Edits to a minibinder against a phosphate ABC transporter substrate-binding protein

The target is the phosphate ABC transporter substrate-binding protein from Gammaproteobacteria.

Target sequence: MSKKLSLLALLALLPLTAQADGQWIMIVHQSETGSQAASRRSLPDPRSVLMGRQVRWEDGSNIDLVLPSKASGVLDELSTVLGLRDASAFQRHWLRLAFGGRADPPRFLGSTEEILQFVRATPGAASVIWSESIDNLGVDTSPL

Starting binder sequence: MDEEEEKLEEELKELAEILKEAIKMLRRLIKRYRRAKSGGSSPEDEKSLAEEIKKFIRIMERFLPMVEDMMEDIAKLEEEIEEEEEKKQ

Modelled complex:
Amino acid sequence: MSKKLSLLALLALLPLTAQADGQWIMIVHQSETGSQAASRRSLPDPRSVLMGRQVRWEDGSNIDLVLPSKASGVLDELSTVLGLRDASAFQRHWLRLAFGGRADPPRFLGSTEEILQFVRATPGAASVIWSESIDNLGVDTSPL
Amino acid sequence: MDEEEEKLEEELKELAEILKEAIKMLRRLIKRYRRAKSGGSSPEDEKSLAEEIKKFIRIMERFLPMVEDMMEDIAKLEEEIEEEEEKKQ
Repeated sequence: MSKKLSLLALLALLPLTAQADGQWIMIVHQSETGSQAASRRSLPDPRSVLMGRQVRWEDGSNIDLVLPSKASGVLDELSTVLGLRDASAFQRHWLRLAFGGRADPPRFLGSTEEILQFVRATPGAASVIWSESIDNLGVDTSPL
Repeated sequence: MDEEEEKLEEELKELAEILKEAIKMLRRLIKRYRRAKSGGSSPEDEKSLAEEIKKFIRIMERFLPMVEDMMEDIAKLEEEIEEEEEKKQ
């Protein structure tokens, strides 16, 4: 009987995982074949997508962008993270882009679950959520 | 307080500026439509115009929820201003 569990193995079994409070992540439609579809595109910079500076995937197709509505309760915080004053400033930013002809307007949805369902179901879709996990969401992820 | 009145004025000015941009886009579309009907436009010009009209419709469809949000903010600010004025009386 070996009492020597290696000290290294014991140290590896002491996960000093601080509980993550969560993070903003961009989410992108994941094809049914998953990893093979992910290898065919590089994910664009999340801030560029969310601010409308990047409107196409590498293959030239349009990004079908979805964002939290103001009613979701999270758009103020997201807007501040993106360098804007508040949710109203974020909405006005997008309206100006859309009427100026520089980007299509995003869809706005009221809950994280609605956003996830849309992105899971819609090829070419991207969005952003606050999440405590980056795995098992059924979408590709890219932290902000 | 003057803070709520300043916020209300800012929101109204910003709404007005957004509406002005929407009206500018609509006027460009109307001018292009009139020229296409009177000038015998090419098939390529007609296809381009149709796509811009579809884009305008998409913008308007997605615009409505944002306007509803702005109107709710304005109504909330108006209520706060009325309450502040009652306290001063």

All complexes described here are computer models, and the binding outcomes drawn from them are predicted rather than measured.

Design 1 introduces K55R, and the prediction is essentially unchanged. Lys55, on the binder's second helix, only grazes the target, whereas arginine forms a salt bridge with target Asp104 and hydrogen bonds to the backbone of Ala98 and Ala103. These exposed interactions may do little more than replace bonds to water. The starting design remains the current lead.

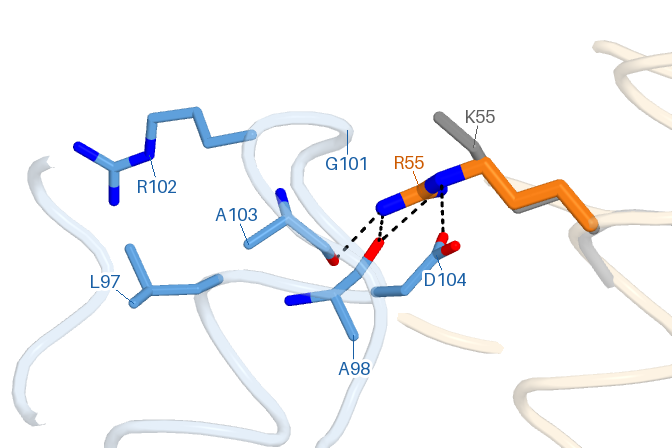
K55R beside target Ala98, Gly101, Ala103 and Asp104, with the old side chain in gray, the new one in orange and target residues in blue. Here and below, any dashes link polar atoms that lie close in one sampled model; the text counts only contacts that most of the models share.

Design 2, with F63M, comes out ahead in the prediction. Phe63, on the binder's second helix, rests against target Leu95 and Phe99. Methionine keeps both and also reaches target Trp94, Ala98, Pro105 and Phe108, suggesting that a flexible, unbranched chain fits this hydrophobic patch better than a rigid ring. Binder Ile18 also shifts its packing from target Arg92 to Phe99. This design becomes the current lead.

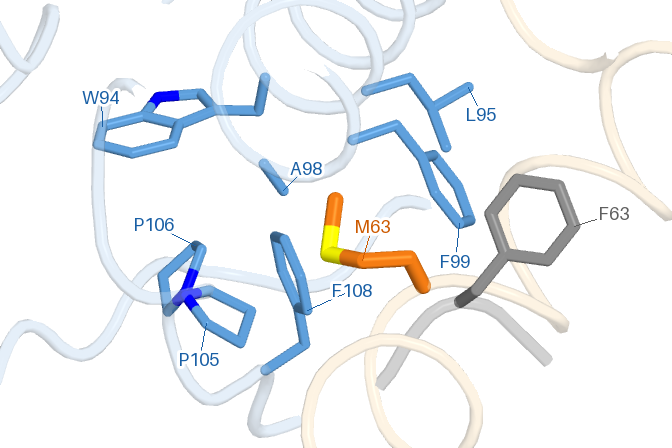
F63M among target Trp94, Leu95, Ala98, Phe99, Pro105 and Phe108.

In design 3, D73E is predicted to be harmless. Binder Asp73 already pairs with target Lys70 and hydrogen bonds to Ser88. The longer glutamate adds a salt bridge to target Arg92 without evident benefit, so aspartate stays.

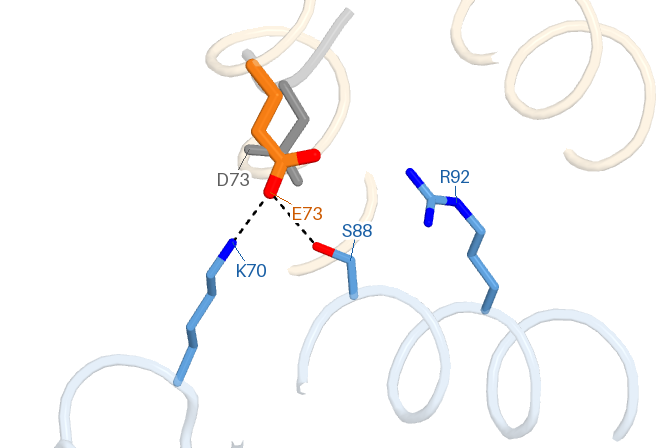
D73E with target Lys70, Ser88 and Arg92.

Design 4 combines E11K+R62Q+D73E, and the modelled interface deteriorates sharply. Reversing the charge at binder position 11 removes a salt bridge to target Arg92. Binder Gln62 gives up arginine's packing against target Pro105 and Arg107, and its hydrogen bond moves from the backbone of Pro105 to that of Pro106. Since D73E alone is neutral, the other edits are the likelier causes, though their effects cannot be separated. None is kept.

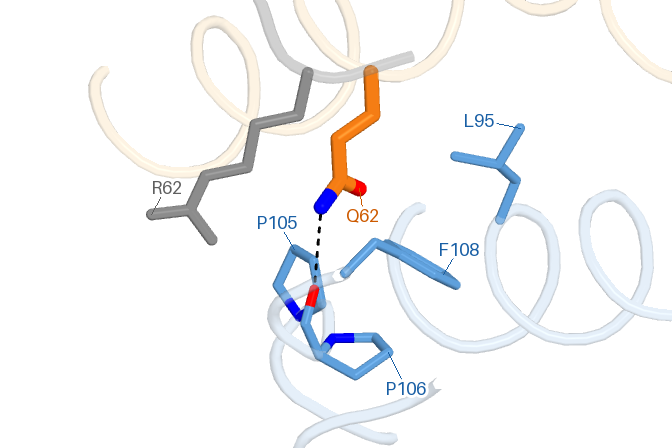
R62Q near target Pro105 and Pro106, with the old binder overlaid on the new pose.

Design 5 carries M66Q, whose predicted effect is strongly positive. Met66, on the binder's second helix, lies against target Gln91, Leu95 and Phe108. Glutamine, similar in length, preserves the packing with Leu95 and Phe108 while its amide hydrogen bonds to Gln91. A polar tip plausibly suits this border between hydrophobic and polar surface. M66Q joins F63M in the current lead.

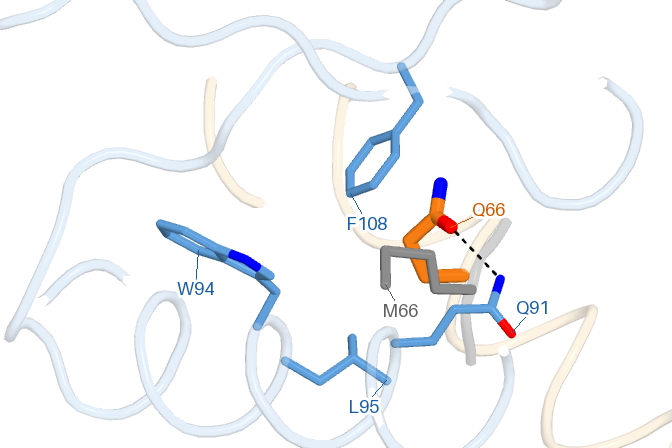
M66Q with target Gln91, Trp94, Leu95 and Phe108.

Design 6 applies K55R to this new background and comes out level in the prediction. Arginine again replaces lysine's glancing contacts with bonds to target Asp104 and the Ala103 backbone. The edit is not retained.

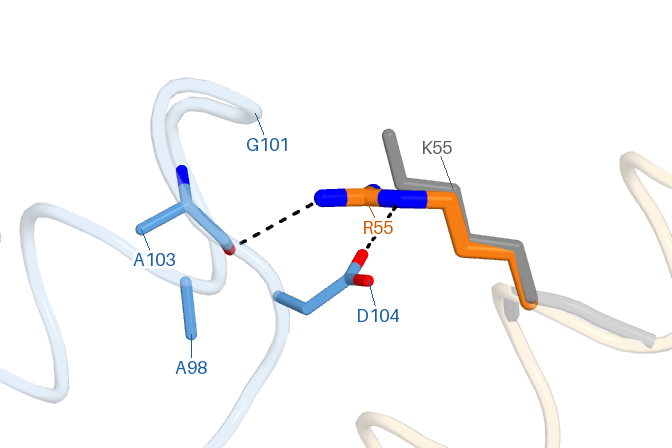
K55R next to target Ala98, Gly101, Ala103 and Asp104.

With I59P+Q66V+D69F, design 7 falls far behind in the prediction. The binder cannot be placed reliably, so its new contacts are unknown. Proline may distort the second helix where binder Ile59 meets target Phe99 and Pro105, and neither valine nor phenylalanine can reproduce the side-chain hydrogen bonds to target Gln91. Any of these could contribute, and all are discarded.

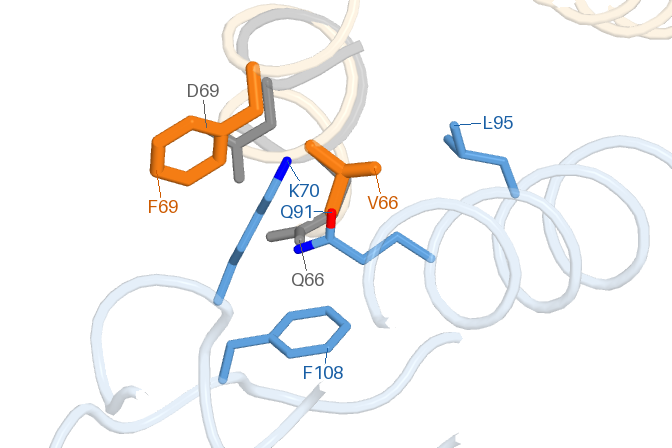
Q66V+D69F with target Lys70, Gln91, Leu95 and Phe108.

Design 8 brings E21L+P43E+I59T, and the modelled interface improves. On the binder's first helix, Leu21 keeps glutamate's contact with target Phe99 and adds packing against Arg96. On the second, Thr59 touches target Ala98 and Phe99, where isoleucine touches Phe99 and Pro105. Binder position 43 has no lasting contact in either form. Elsewhere, binder Val67 reaches target Phe99, while binder Arg58 loses its salt bridge to target Asp104. Replacing a charge beside an aromatic ring with leucine is a plausible benefit, but no edit is isolated. All three pass into the current lead.

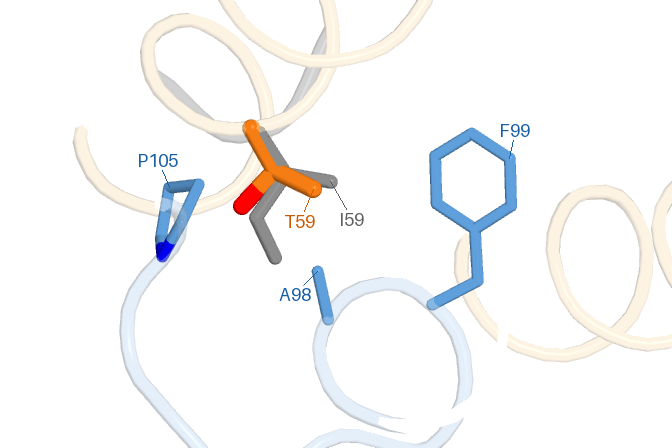
I59T beside target Ala98, Phe99 and Pro105.

Design 9 repeats K55R, with a neutral predicted effect. Binder Lys55 now has no persistent partner, yet linking this position to target Asp104 and the Ala103 backbone still brings no advantage. Lysine stays.

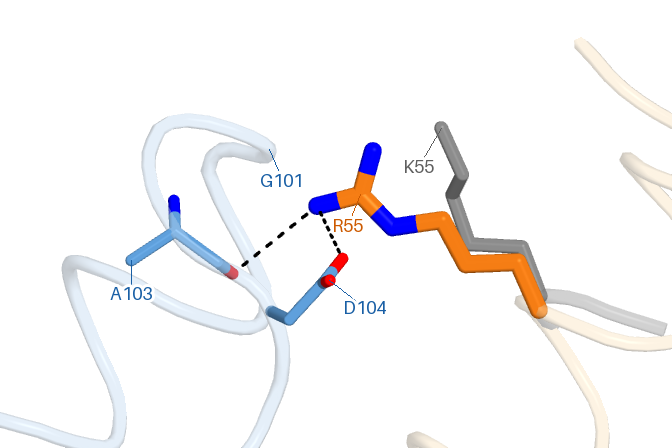
K55R near target Gly101, Ala103 and Asp104.

The combination in design 10, I18E+R58I+Q66M, is expected to hurt. On the binder's first helix, Glu18 gains a salt bridge to target Arg96 but loses isoleucine's contact with Phe99. Binder Met66 forfeits the hydrogen bond to target Gln91, while position 58 only skims target Pro105 either way. Undoing the favorable M66Q probably contributes, and the loss at Phe99 may as well. The current lead stands.

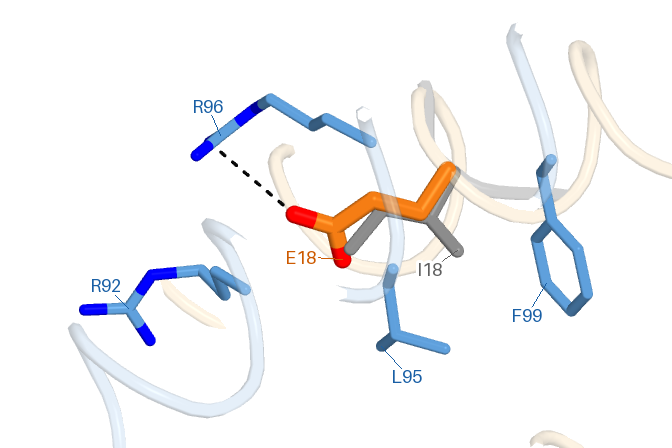
I18E among target Arg92, Leu95, Arg96 and Phe99.

Design 11 makes the edit E11Q, which is predicted to be harmless. The binder's first helix loses a salt bridge to target Arg92, so that pairing appears dispensable, perhaps because binder Glu14 engages the same arginine. Its loss alone is therefore unlikely to explain design 4. Glutamate is retained.

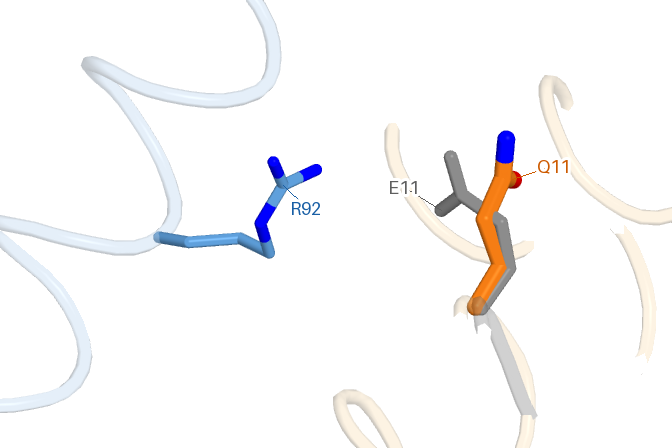
E11Q with target Arg92.

For design 12, K7E+K55R+K87E, the prediction hardly moves. Binder positions 7 and 87 stay out of regular contact with either charge, and Arg55 once more pairs with target Asp104. The edits are not carried forward.

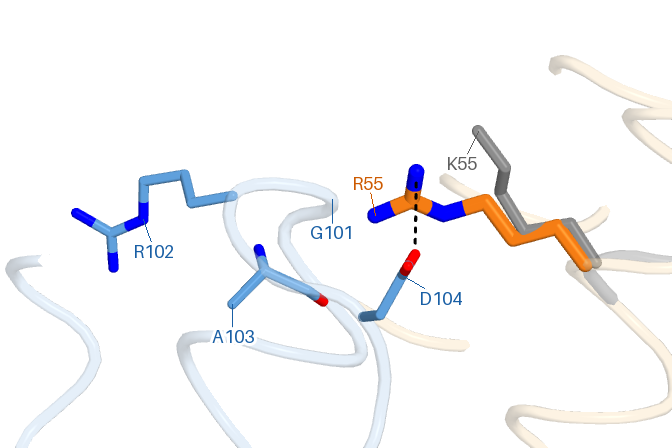
K55R alongside target Gly101, Arg102, Ala103 and Asp104.

Design 13 contains R58K+M63L+D69Y and comes out far behind in the prediction. Binder Leu63 lacks methionine's contacts with target Trp94 and Phe108, and binder Tyr69 lacks aspartate's hydrogen bond to target Gln91. These losses, whose shares are unresolved, seem to outweigh a new salt bridge from binder Lys58 to target Asp104. The current lead is unchanged.

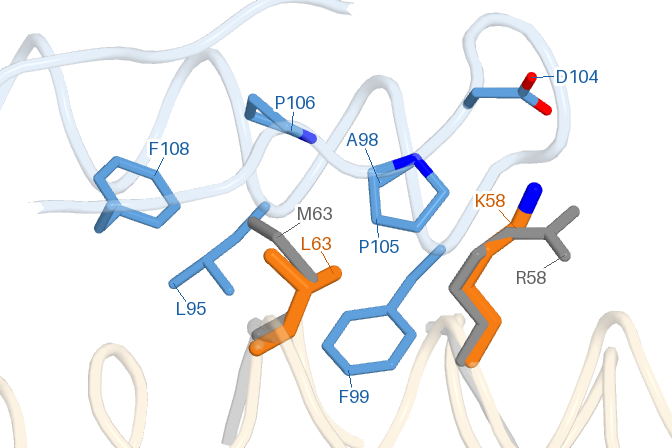
M63L+R58K with target Leu95, Phe99, Asp104, Pro105 and Phe108.

In design 14, M63I is predicted to be very harmful. No dependable binding arrangement emerges, so there are no new contacts to compare. Isoleucine is hydrophobic but shorter than methionine and branched near the backbone, which suggests that shape matters here. Methionine stays.

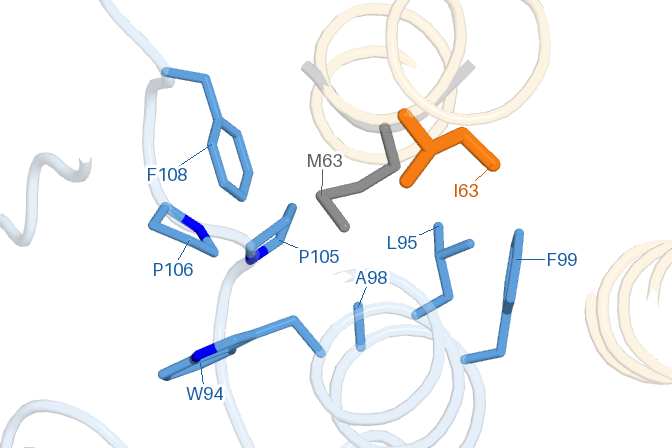
M63I with target Trp94, Leu95, Phe99 and Phe108.

Design 15 introduces I30R, and the modelled interface holds steady. Neither side chain at this site on the binder's first helix consistently meets the target, which may explain the indifference. The edit is dropped.

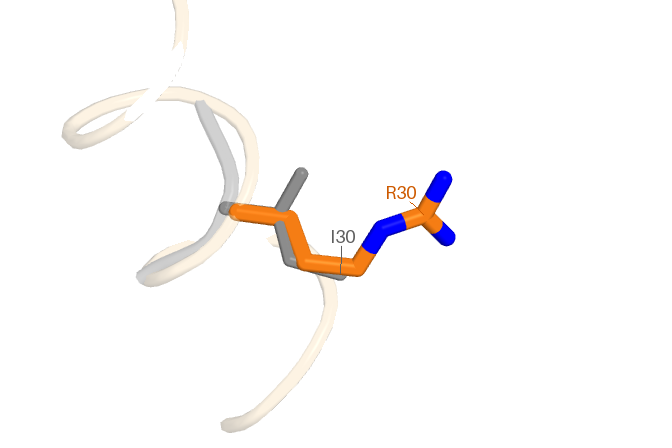
I30R, with no target residue near enough to be drawn.

Design 16 carries M63E, and the predicted effect is strongly negative. Glutamate retains most of methionine's neighbors but loses target Trp94. Burying a carboxylate among target Leu95, Phe99 and Phe108 probably strips it of water without offering a compensating charge. The edit is rejected.

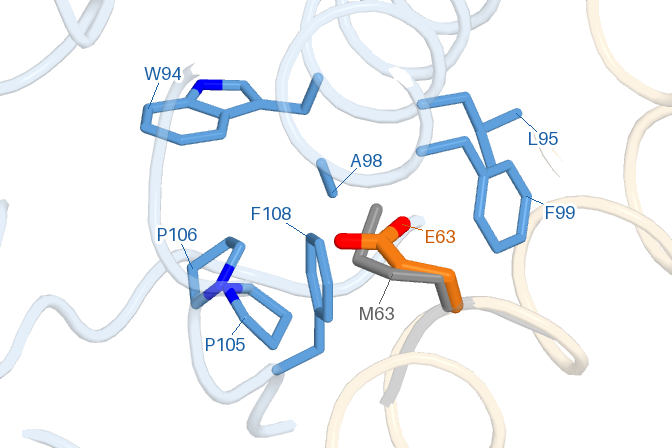
M63E among target Trp94, Leu95, Phe99, Pro105 and Phe108.

E14D, in design 17, is expected neither to help nor to hurt. On the binder's first helix, aspartate preserves the packing and salt bridge with target Arg92, and both it and binder Glu17 now pair with target Arg96. The contacts do not explain the lack of gain, and the edit is not adopted.

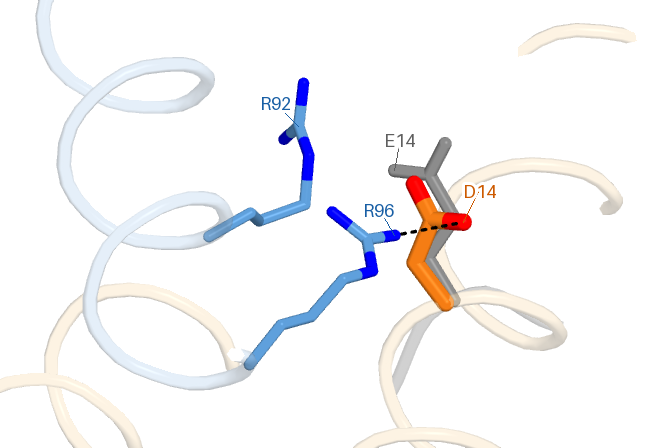
E14D with target Arg92 and Arg96.

Design 18, with D69S, comes out even in the prediction. Binder Ser69 loses aspartate's packing against target Lys70 but keeps the hydrogen bond to Gln91, suggesting that a small polar group suffices without a charge. The current lead keeps aspartate.

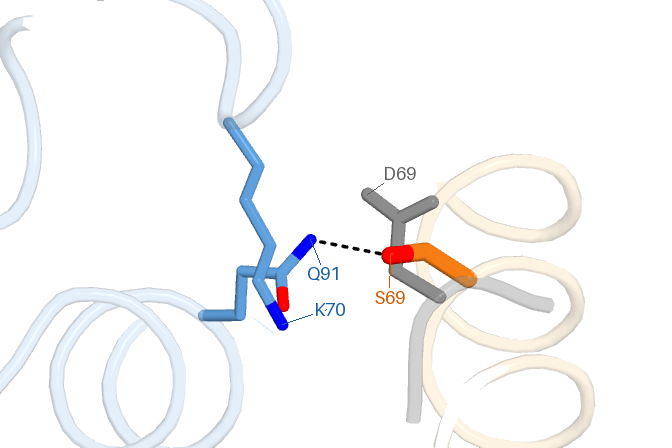
D69S beside target Lys70 and Gln91.

Design 19 combines K7E+E14D+K24E, with a negligible predicted effect. Binder Asp14 and Glu17 again gain salt bridges to target Arg96, while binder positions 7 and 24 have no stable partner before or after. None of the edits is kept.

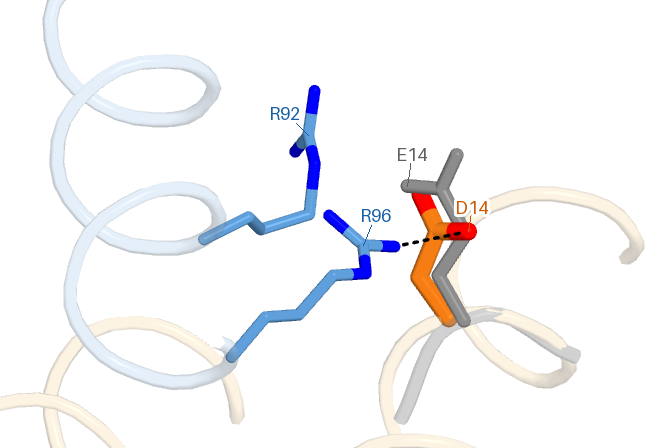
E14D near target Arg92 and Arg96.

The best overall is design 8, which carries E21L+P43E+I59T+F63M+M66Q. It comes out far ahead of the starting binder in the prediction, and its interface is modelled with confidence.

Final binder sequence: MDEEEEKLEEELKELAEILKLAIKMLRRLIKRYRRAKSGGSSEEDEKSLAEEIKKFIRTMERMLPQVEDMMEDIAKLEEEIEEEEEKKQ

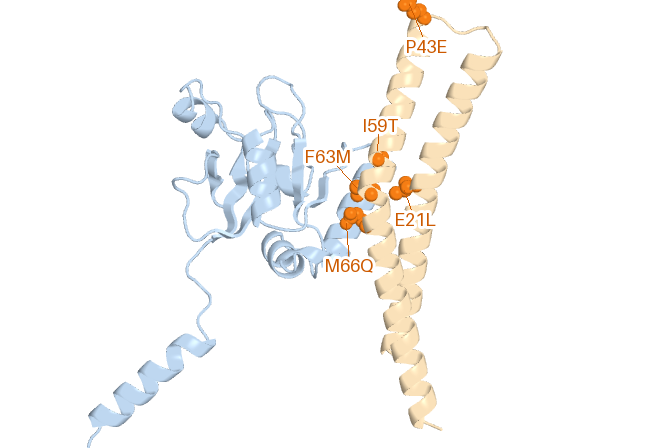
The final complex, with the target in pale blue, the binder in pale orange and side chains that differ from the start as orange spheres.

The predictions favor a binder that covers the hydrophobic patch around target Leu95 and Phe99. Binder position 63 is central and does best with methionine, which is long, unbranched and nonpolar and extends to target Trp94 and Phe108. Binder Ile18, Leu21, Ala22, Met25, Thr59, Met60 and Val67 give target Phe99 a mostly nonpolar surround. At the edge of the patch, the models favor hydrogen bonds to target Gln91, from glutamine at binder position 66 and aspartate or serine at 69. Binder Arg62 holds the backbone of target Pro105, while acidic residues at binder positions 14 and 73 meet target Arg92 and Lys70, respectively, with either aspartate or glutamate serving.

The predictions argue against a branched or acidic side chain at binder position 63. Less directly, because those edits come in groups, they also disfavor proline within the contacting helix, loss of the hydrogen bonds to target Gln91, and replacing binder Ile18 with glutamate or Arg62 with glutamine. Extra salt bridges at the rim and charge changes away from the interface bring no predicted gain.